Researcher: The target is a FecR family protein from Pseudomonas: MSRYNRTTTAIGMAALIAASALLGLPYWREDFALADLSTGSGQWHSERLADGSQLTLDASSSVALQFGDDQHLIRLLSGQILLEAGARPLRVTTPQALVETHDARVVIARSQGTTWVSQLAGSSRIADRLTLNAGQRVRVTDSGIDPAHPLDAGALEQAWRERRPTPSP

The starting minibinder is: SEEFMRAFLKLFVFHAQDLEALVLSILRDGGGESGDEIFDKIEEAYREFLRNFEEDYRELLERFSQ

Here is the predicted structure of the unmutated complex.
């Protein structure tokens, strides 16, 4: 009986691995450290990452961290985060977006099939196509990247300093 | 629909990338462990993938049922 469960599971895993290879996922060539962080409702968490960057999770948020020699990656699994990136490039992914940044502060939030990216300081590249500058925010959907528009960066930064971040606009 | 399939594929790829990274880490770190211990870790990673994907998929279905 347990052998049937393992066989079914092994088939599922083999299919997923094959699908990942067809999609050209780069991770199989690098050593990296993995970590998960999460918060419950009414809870927040701030942590200094291995590269010296600071990551703050809002309530009901979770991330997976993959830090290797050549790539520092954060996967936003749920909720929203404030990233204060240091000199080394960081990548943040959601189902809709890839955000690359360094020497910057950026808020990234998931909401109902969209990703909001709000740039507080410095700049970020979105999907290697858009540069998002301080004082701008953008919505990324399954269909593409909407036009960036102004945001009150001071108010948003203040909201995160008070440990009660503003919900997605 | 094309919209539904695009959204589904983005969710699938996102969670599959997470699973692949975790499986590769387990395999690289597991040199001293038995095959059963390694398989059990991979099985747990797969179950976590299914749980996370299912949560996003339910939200996707609700969005497209409107």
């Amino acid at each position: 009986m347990s052998r049937y469960n393992r066989t079914t599971t092994a088939i599922g895993m083999a299919a997923l691995i094959a699908a990942s290879a067809l999609l050209g996922l780069p991770y199989w060539r690098e050593d990296f450290a993995l970590a998960d962080l999460s918060t419950g409702s009414g809870q927040w968490h701030s942590e200094r990452l291995a590269d010296g960057s600071q990551l703050t999770l809002d309530a009901s948020s979770s991330v997976a961290l993959q830090f290797g020699d050549d790539q520092h990656l954060i996967r936003l699994l749920s909720g929203q985060i404030l990233l204060e990136a240091g000199a080394r490039p960081l990548r943040v992914t959601t189902p809709q977006a890839l955000v690359e940044t360094h020497d910057a502060r950026v808020v990234i939030a998931r909401s109902q099939g969209t990703t909001w990216v709000s740039q507080l300081a410095g700049s970020s590249r979105i999907a290697d196509r858009l540069t998002l500058n301080a004082g701008q925010r953008v919505r990324v959907t399954d269909s593409g990247i909407d036009p960036a528009h102004p945001l009150d960066a001071g108010a948003l930064e203040q909201a995160w300093r008070e440990r009660r971040p503003t919900p997605s606009p | 629909s094309e919209e539904f399939m695009r959204a589904f594929l983005k969710l699938f790829v996102f969670h599959a990338q997470d699973l692949e990274a975790l499986v590769l880490s387990i395999l690289r770190d597991g040199g001293g462990e038995s095959g059963d211990e390694i398989f059990d870790k991979i099985e747990e990673a797969y179950r976590e993938f299914l749980r996370n994907f299912e949560e996003d998929y339910r939200e996707l279905l609700e969005r497209f049922s409107q």

Modeller: Every structure and binding outcome here is a computed prediction, not a measurement.

Researcher: The first variant is Phe12→Pro/Phe49→Thr. These binder phenylalanines, one on each helix, both rest against the target's Leu16. What happens?

Modeller: The variant underperforms badly in silico, with no reliable bound arrangement, so the starting design stays the parent. Proline probably disrupts the first helix, while threonine offers Leu16 less nonpolar surface. Either edit could be responsible.

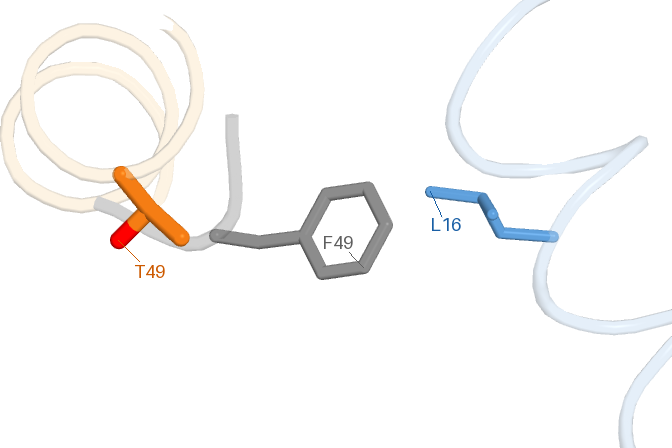
Phe49→Thr is overlaid on the parent's pose, with the old side chain gray, the new one orange and target Leu16 blue. Only one of the repeated predictions is pictured each time, with dashes for its possible hydrogen bonds; a bond that most other predictions lack is treated as absent in the text.

Researcher: What about Phe39→Met? That second-helix ring lies against the target's Arg6, Ala10 and Met13.

Modeller: Predicted binding is essentially unchanged, and Phe39 stays. Methionine keeps only the Arg6 contact, while binder Glu20 gains a hydrogen bond to target Ser20. A flexible nonpolar chain seems an adequate substitute.

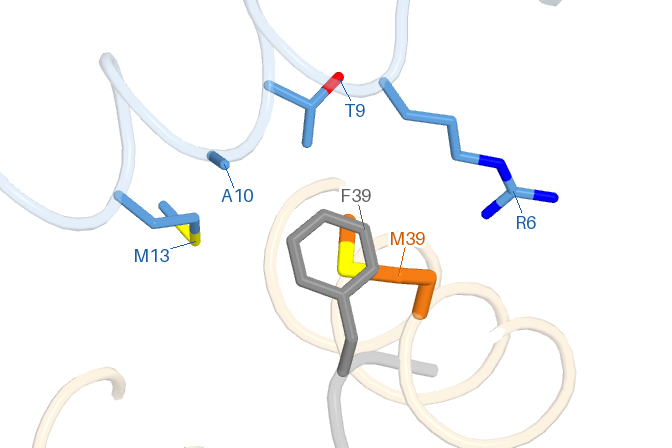
Phe39→Met is shown with target Arg6, Thr9, Ala10 and Met13.

Researcher: Binder Phe14, in the first helix, nestles among target Arg75, Leu77, Thr93, Thr94 and Pro95. How does Phe14→Thr fare?

Modeller: It is predicted to diminish binding sharply and is dropped. No convincing complex emerges, likely because a small, polar threonine cannot fill the space the ring occupies.

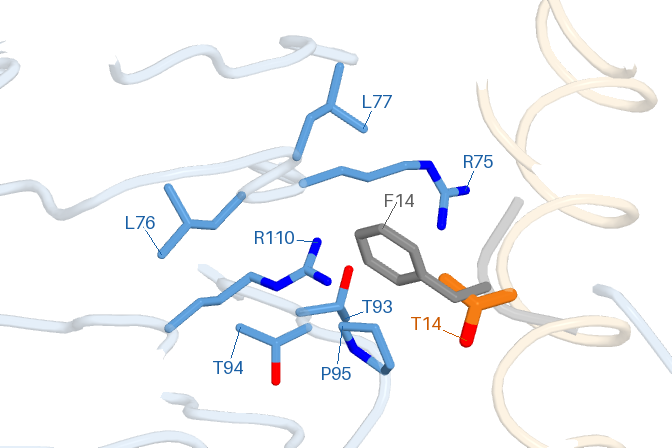
Phe14→Thr is overlaid on the parent's pose, near target Arg75, Leu77, Thr93, Thr94 and Pro95.

Researcher: And Arg28→Asp? This first-helix arginine forms a salt bridge with target Asp31 and a hydrogen bond to the target's backbone at Glu30.

Modeller: That underperforms severely in silico, so Arg28 remains. The binder's placement becomes uncertain. Aspartate cannot donate that hydrogen bond, and the acidic loop probably repels it.

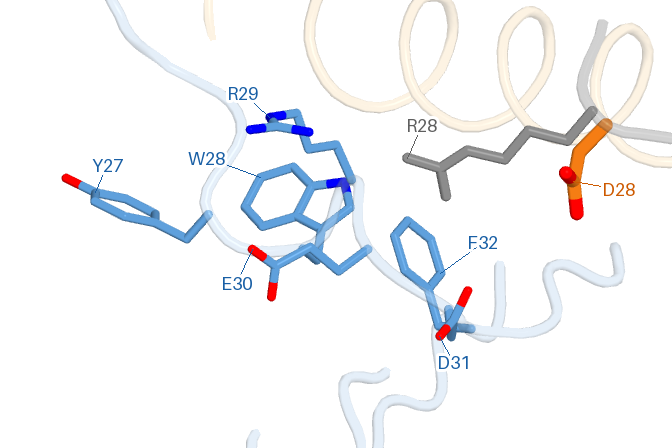
Arg28→Asp appears beside the target stretch from Tyr27 to Phe32.

Researcher: Ala21→Gly removes a first-helix methyl group that only grazes target Phe32, Leu34 and Gln66. Does it matter?

Modeller: The edit is predicted to diminish binding greatly, and alanine is kept. There is no dependable pose, and such light contacts hardly explain the loss. Glycine's flexibility may destabilize the helix.

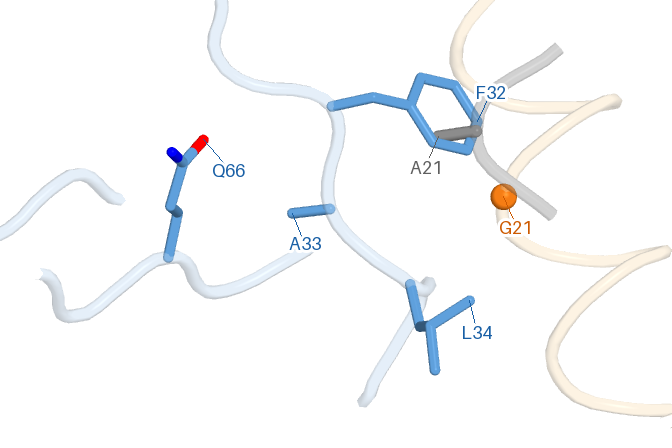
Ala21→Gly is shown with target Phe32, Ala33, Leu34 and Gln66.

Researcher: What does Arg47→Ser do, where the second helix just brushes target Thr9?

Modeller: It performs about like the parent in silico and is not carried forward. Serine makes no lasting target contact, suggesting that this position contributes little.

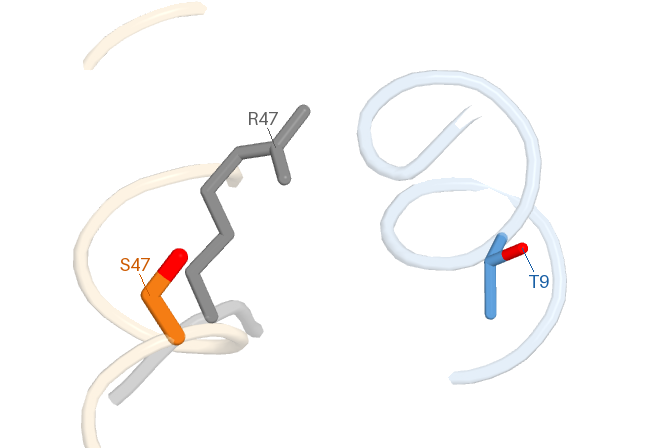
Arg47→Ser appears near target Thr9.

Researcher: Next is Lys10→Arg/Leu19→Phe, both in the first helix. The lysine touches target Asp142, and the leucine touches target Leu16.

Modeller: This pair is predicted to boost binding and becomes the parent. Arg10 adds a salt bridge to its contact with Asp142, and Phe19 reaches target Ile17 as well as Leu16, although binder Asp40 loses its salt bridge to target Arg6. Better charge pairing and broader nonpolar coverage are both plausible reasons, but neither edit is isolated.

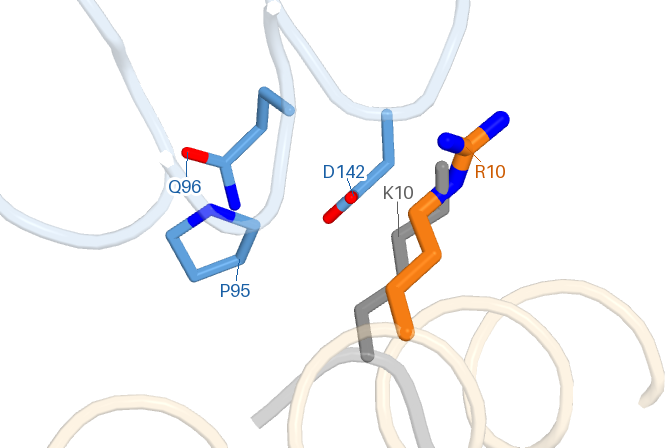
Lys10→Arg is shown with target Pro95, Gln96 and Asp142.

Researcher: Nearby on that helix, Ala7 lightly touches target Asp142. What comes of Ala7→His?

Modeller: It underperforms the new parent by a wide margin in silico and is discarded. No trustworthy pose results. Perhaps the histidine ring is too bulky to sit so close to the target's loop.

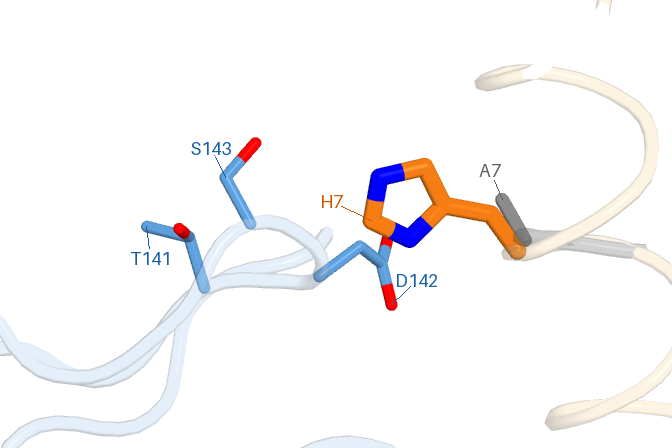
Ala7→His is overlaid on the parent's pose, beside target Thr141, Asp142 and Ser143.

Researcher: How about Ser25→Lys? This first-helix serine sits against target Leu34.

Modeller: The variant outperforms its parent in silico and replaces it. Lys25 keeps the Leu34 contact, lies along target Phe32, hydrogen-bonds to that residue's backbone and pairs with target Asp31. Its long, positively tipped chain seems to suit a patch both oily and acidic. Elsewhere, binder Asp18 gains a salt bridge to target Arg75, and binder Asp40 replaces binder Asp36 as the partner of target Arg6.

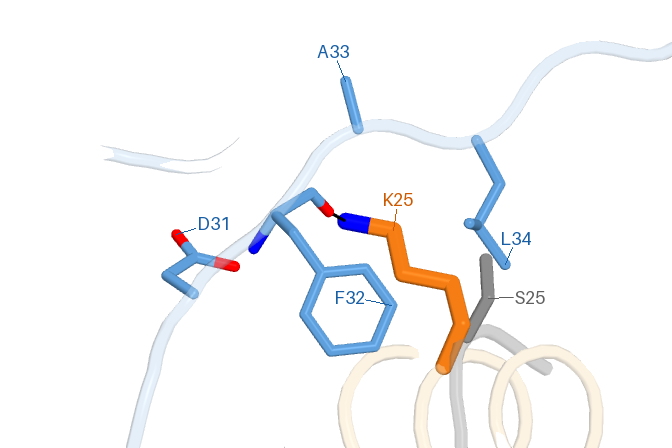
Ser25→Lys appears with target Asp31, Phe32, Ala33 and Leu34.

Researcher: Glu2→Gln alters the start of the first helix, which has no persistent target contact. Any effect?

Modeller: Predicted binding holds level, and Glu2 stays. Glutamine does not engage the target either, so this charge probably matters little.

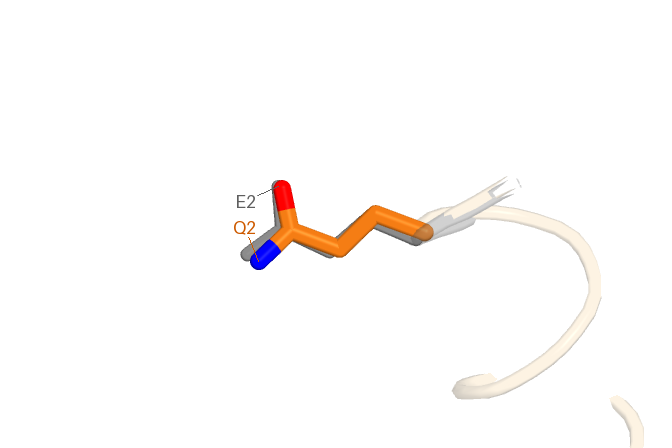
Glu2→Gln is shown with no target residue close enough to draw.

Researcher: In the parent, first-helix Leu22 leans on target Leu34. What happens with Leu22→Glu?

Modeller: The two roughly tie in silico, so leucine is retained. Glutamate still touches Leu34 but brings its charge near target Asp36. The preserved packing may be enough to make that repulsion tolerable.

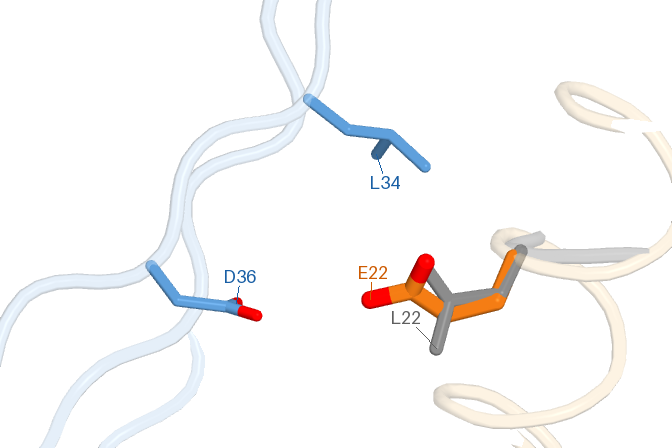
Leu22→Glu appears beside target Leu34 and Asp36.

Researcher: What of Phe14→Glu, replacing the ring that sits among target Arg75, Leu77 and Thr93 through Pro95?

Modeller: It is predicted to diminish binding steeply, leaving no well-defined complex, and Phe14 stays. Even with Arg75 available as a partner, burying a carboxylate is probably costly. As with threonine, the result suggests a need for nonpolar bulk.

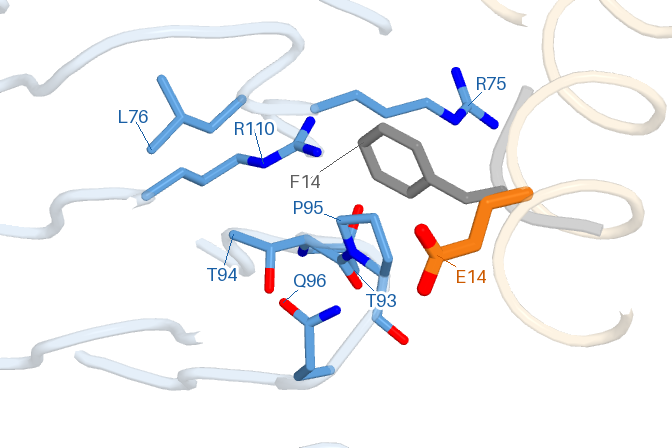
Phe14→Glu is overlaid on the parent's pose, near target Arg75, Leu76, Thr93, Thr94 and Pro95.

Researcher: Glu48→Arg reverses a second-helix charge that has no regular partner on the target. How does it compare?

Modeller: It is predicted to boost binding, and this variant becomes the parent. Arg48 forms a salt bridge with target Asp36, likely supplying an attraction that glutamate could not. Binder Leu24 also meets target Phe32, while the bridges from binder Asp18 and Asp40 to target Arg75 and Arg6 disappear.

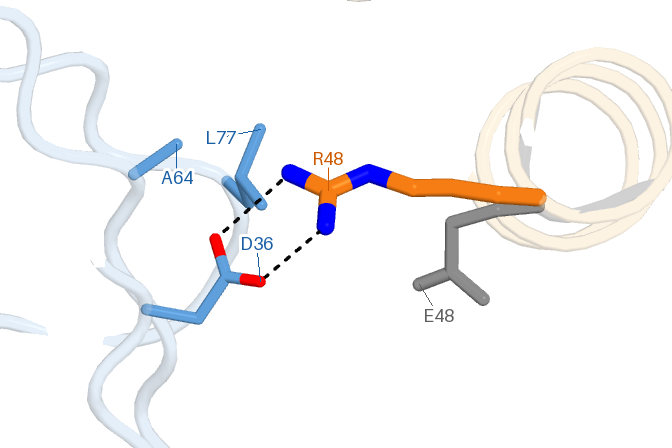
Glu48→Arg is shown with target Asp36, Ala64 and Leu77.

Researcher: Consider Arg10→Met/Lys25→Arg. Binder Arg10 now touches target Pro95 and holds Asp142 through a salt bridge and a backbone hydrogen bond. Binder Lys25 contacts target Phe32 and Leu34, hydrogen-bonding to the former's backbone.

Modeller: Predicted binding barely moves, so neither edit is adopted. Met10 touches target Gln96 and Asp142 without those polar bonds, while Arg25 keeps lysine's contacts and adds a bridge to target Asp31. Binder Ala7 and Ala21 settle against target Asp142 and Leu34, respectively, and binder Phe12 leaves target Leu23. Gains and losses may cancel, or both edits may be neutral.

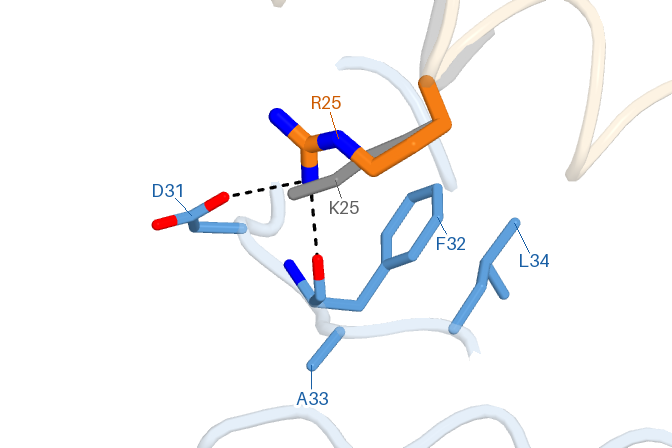
Lys25→Arg appears with target Asp31, Phe32, Ala33 and Leu34.

Researcher: And Glu59→Trp/Arg63→Pro, in the second helix? Glu59 touches target Gln112 and hydrogen-bonds to its backbone. Arg63 contacts target Gln112 and Gly113 and pairs with Asp142.

Modeller: This variant underperforms in silico and is set aside. Tryptophan touches Gln112 without the hydrogen bond, and proline has no stable target contact. Binder Arg10 and Leu22 also lose target Pro95 and Leu34, respectively. Lost polar bonds or a proline-distorted helix could explain it, but the edits' effects cannot be separated.

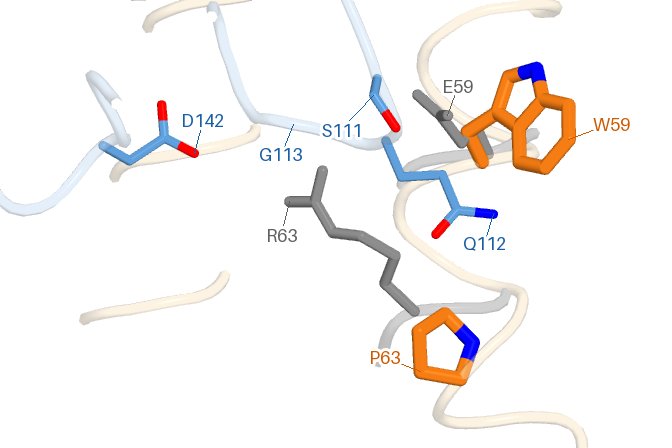
Glu59→Trp/Arg63→Pro is shown with target Ser111, Gln112, Gly113 and Asp142.

Researcher: What about Asp18→Arg/Glu20→Leu? In the first helix, Asp18 now only skims target Ala64 and Arg75, while Glu20 rests on target Ser20.

Modeller: Together they are predicted to diminish binding drastically, so the parent stands. With no credible pose, the cause is uncertain. Arg18 may repel target Arg75, or leucine may be a poor partner for the serine's hydroxyl.

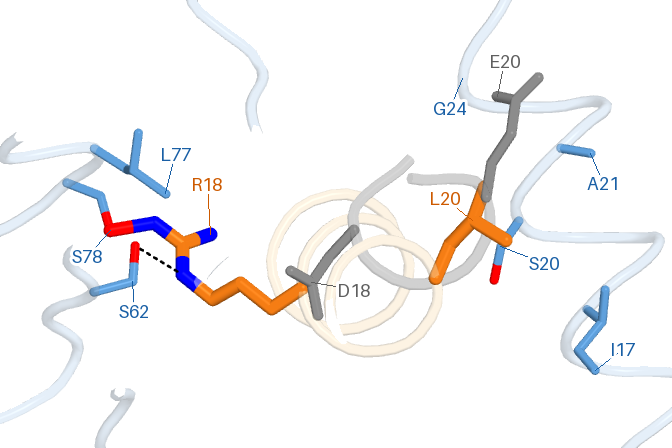
Asp18→Arg/Glu20→Leu appears with target residues including Ile17, Ser20, Ser62 and Leu77.

Researcher: Which design ranks best overall?

Modeller: The one carrying Lys10→Arg/Leu19→Phe/Ser25→Lys/Glu48→Arg, which far outperforms the start in silico and has a confidently modelled interface. Its sequence is: SEEFMRAFLRLFVFHAQDFEALVLKILRDGGGESGDEIFDKIEEAYRRFLRNFEEDYRELLERFSQ

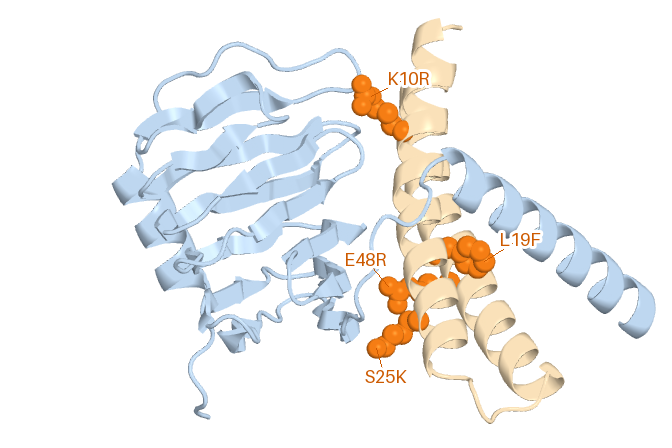
The whole final complex is shown with the target pale blue, the binder pale orange and the side chains that differ from the start as orange spheres.

Researcher: So what does this target want from a binder?

Modeller: The predictions favor two nonpolar anchors. One is a large ring at binder position 14, among target Arg75, Leu77 and Pro95. The other is binder Phe12, Phe19, Phe39, Ile42, Tyr46 and Phe49 covering the target helix around Met13 and Leu16, with methionine tolerated at 39.

Around these, they favor long, positive binder side chains facing acidic patches: lysine or arginine at 25 and arginine at 28 by the target's Glu30 to Phe32 loop, and arginine at 48 by target Asp36. Binder Arg10 and Arg63 pair with target Asp142, though their value is less certain because they change only alongside other edits. Binder positions 2, 22 and 47 accept the substitutions tried.

They also favor keeping alanine at binder positions 7 and 21, and avoiding small or charged residues at 14 and an acid at 28. More tentatively, the paired edits argue against proline in either helix and against replacing the binder's Asp18 and Glu20 with arginine and leucine.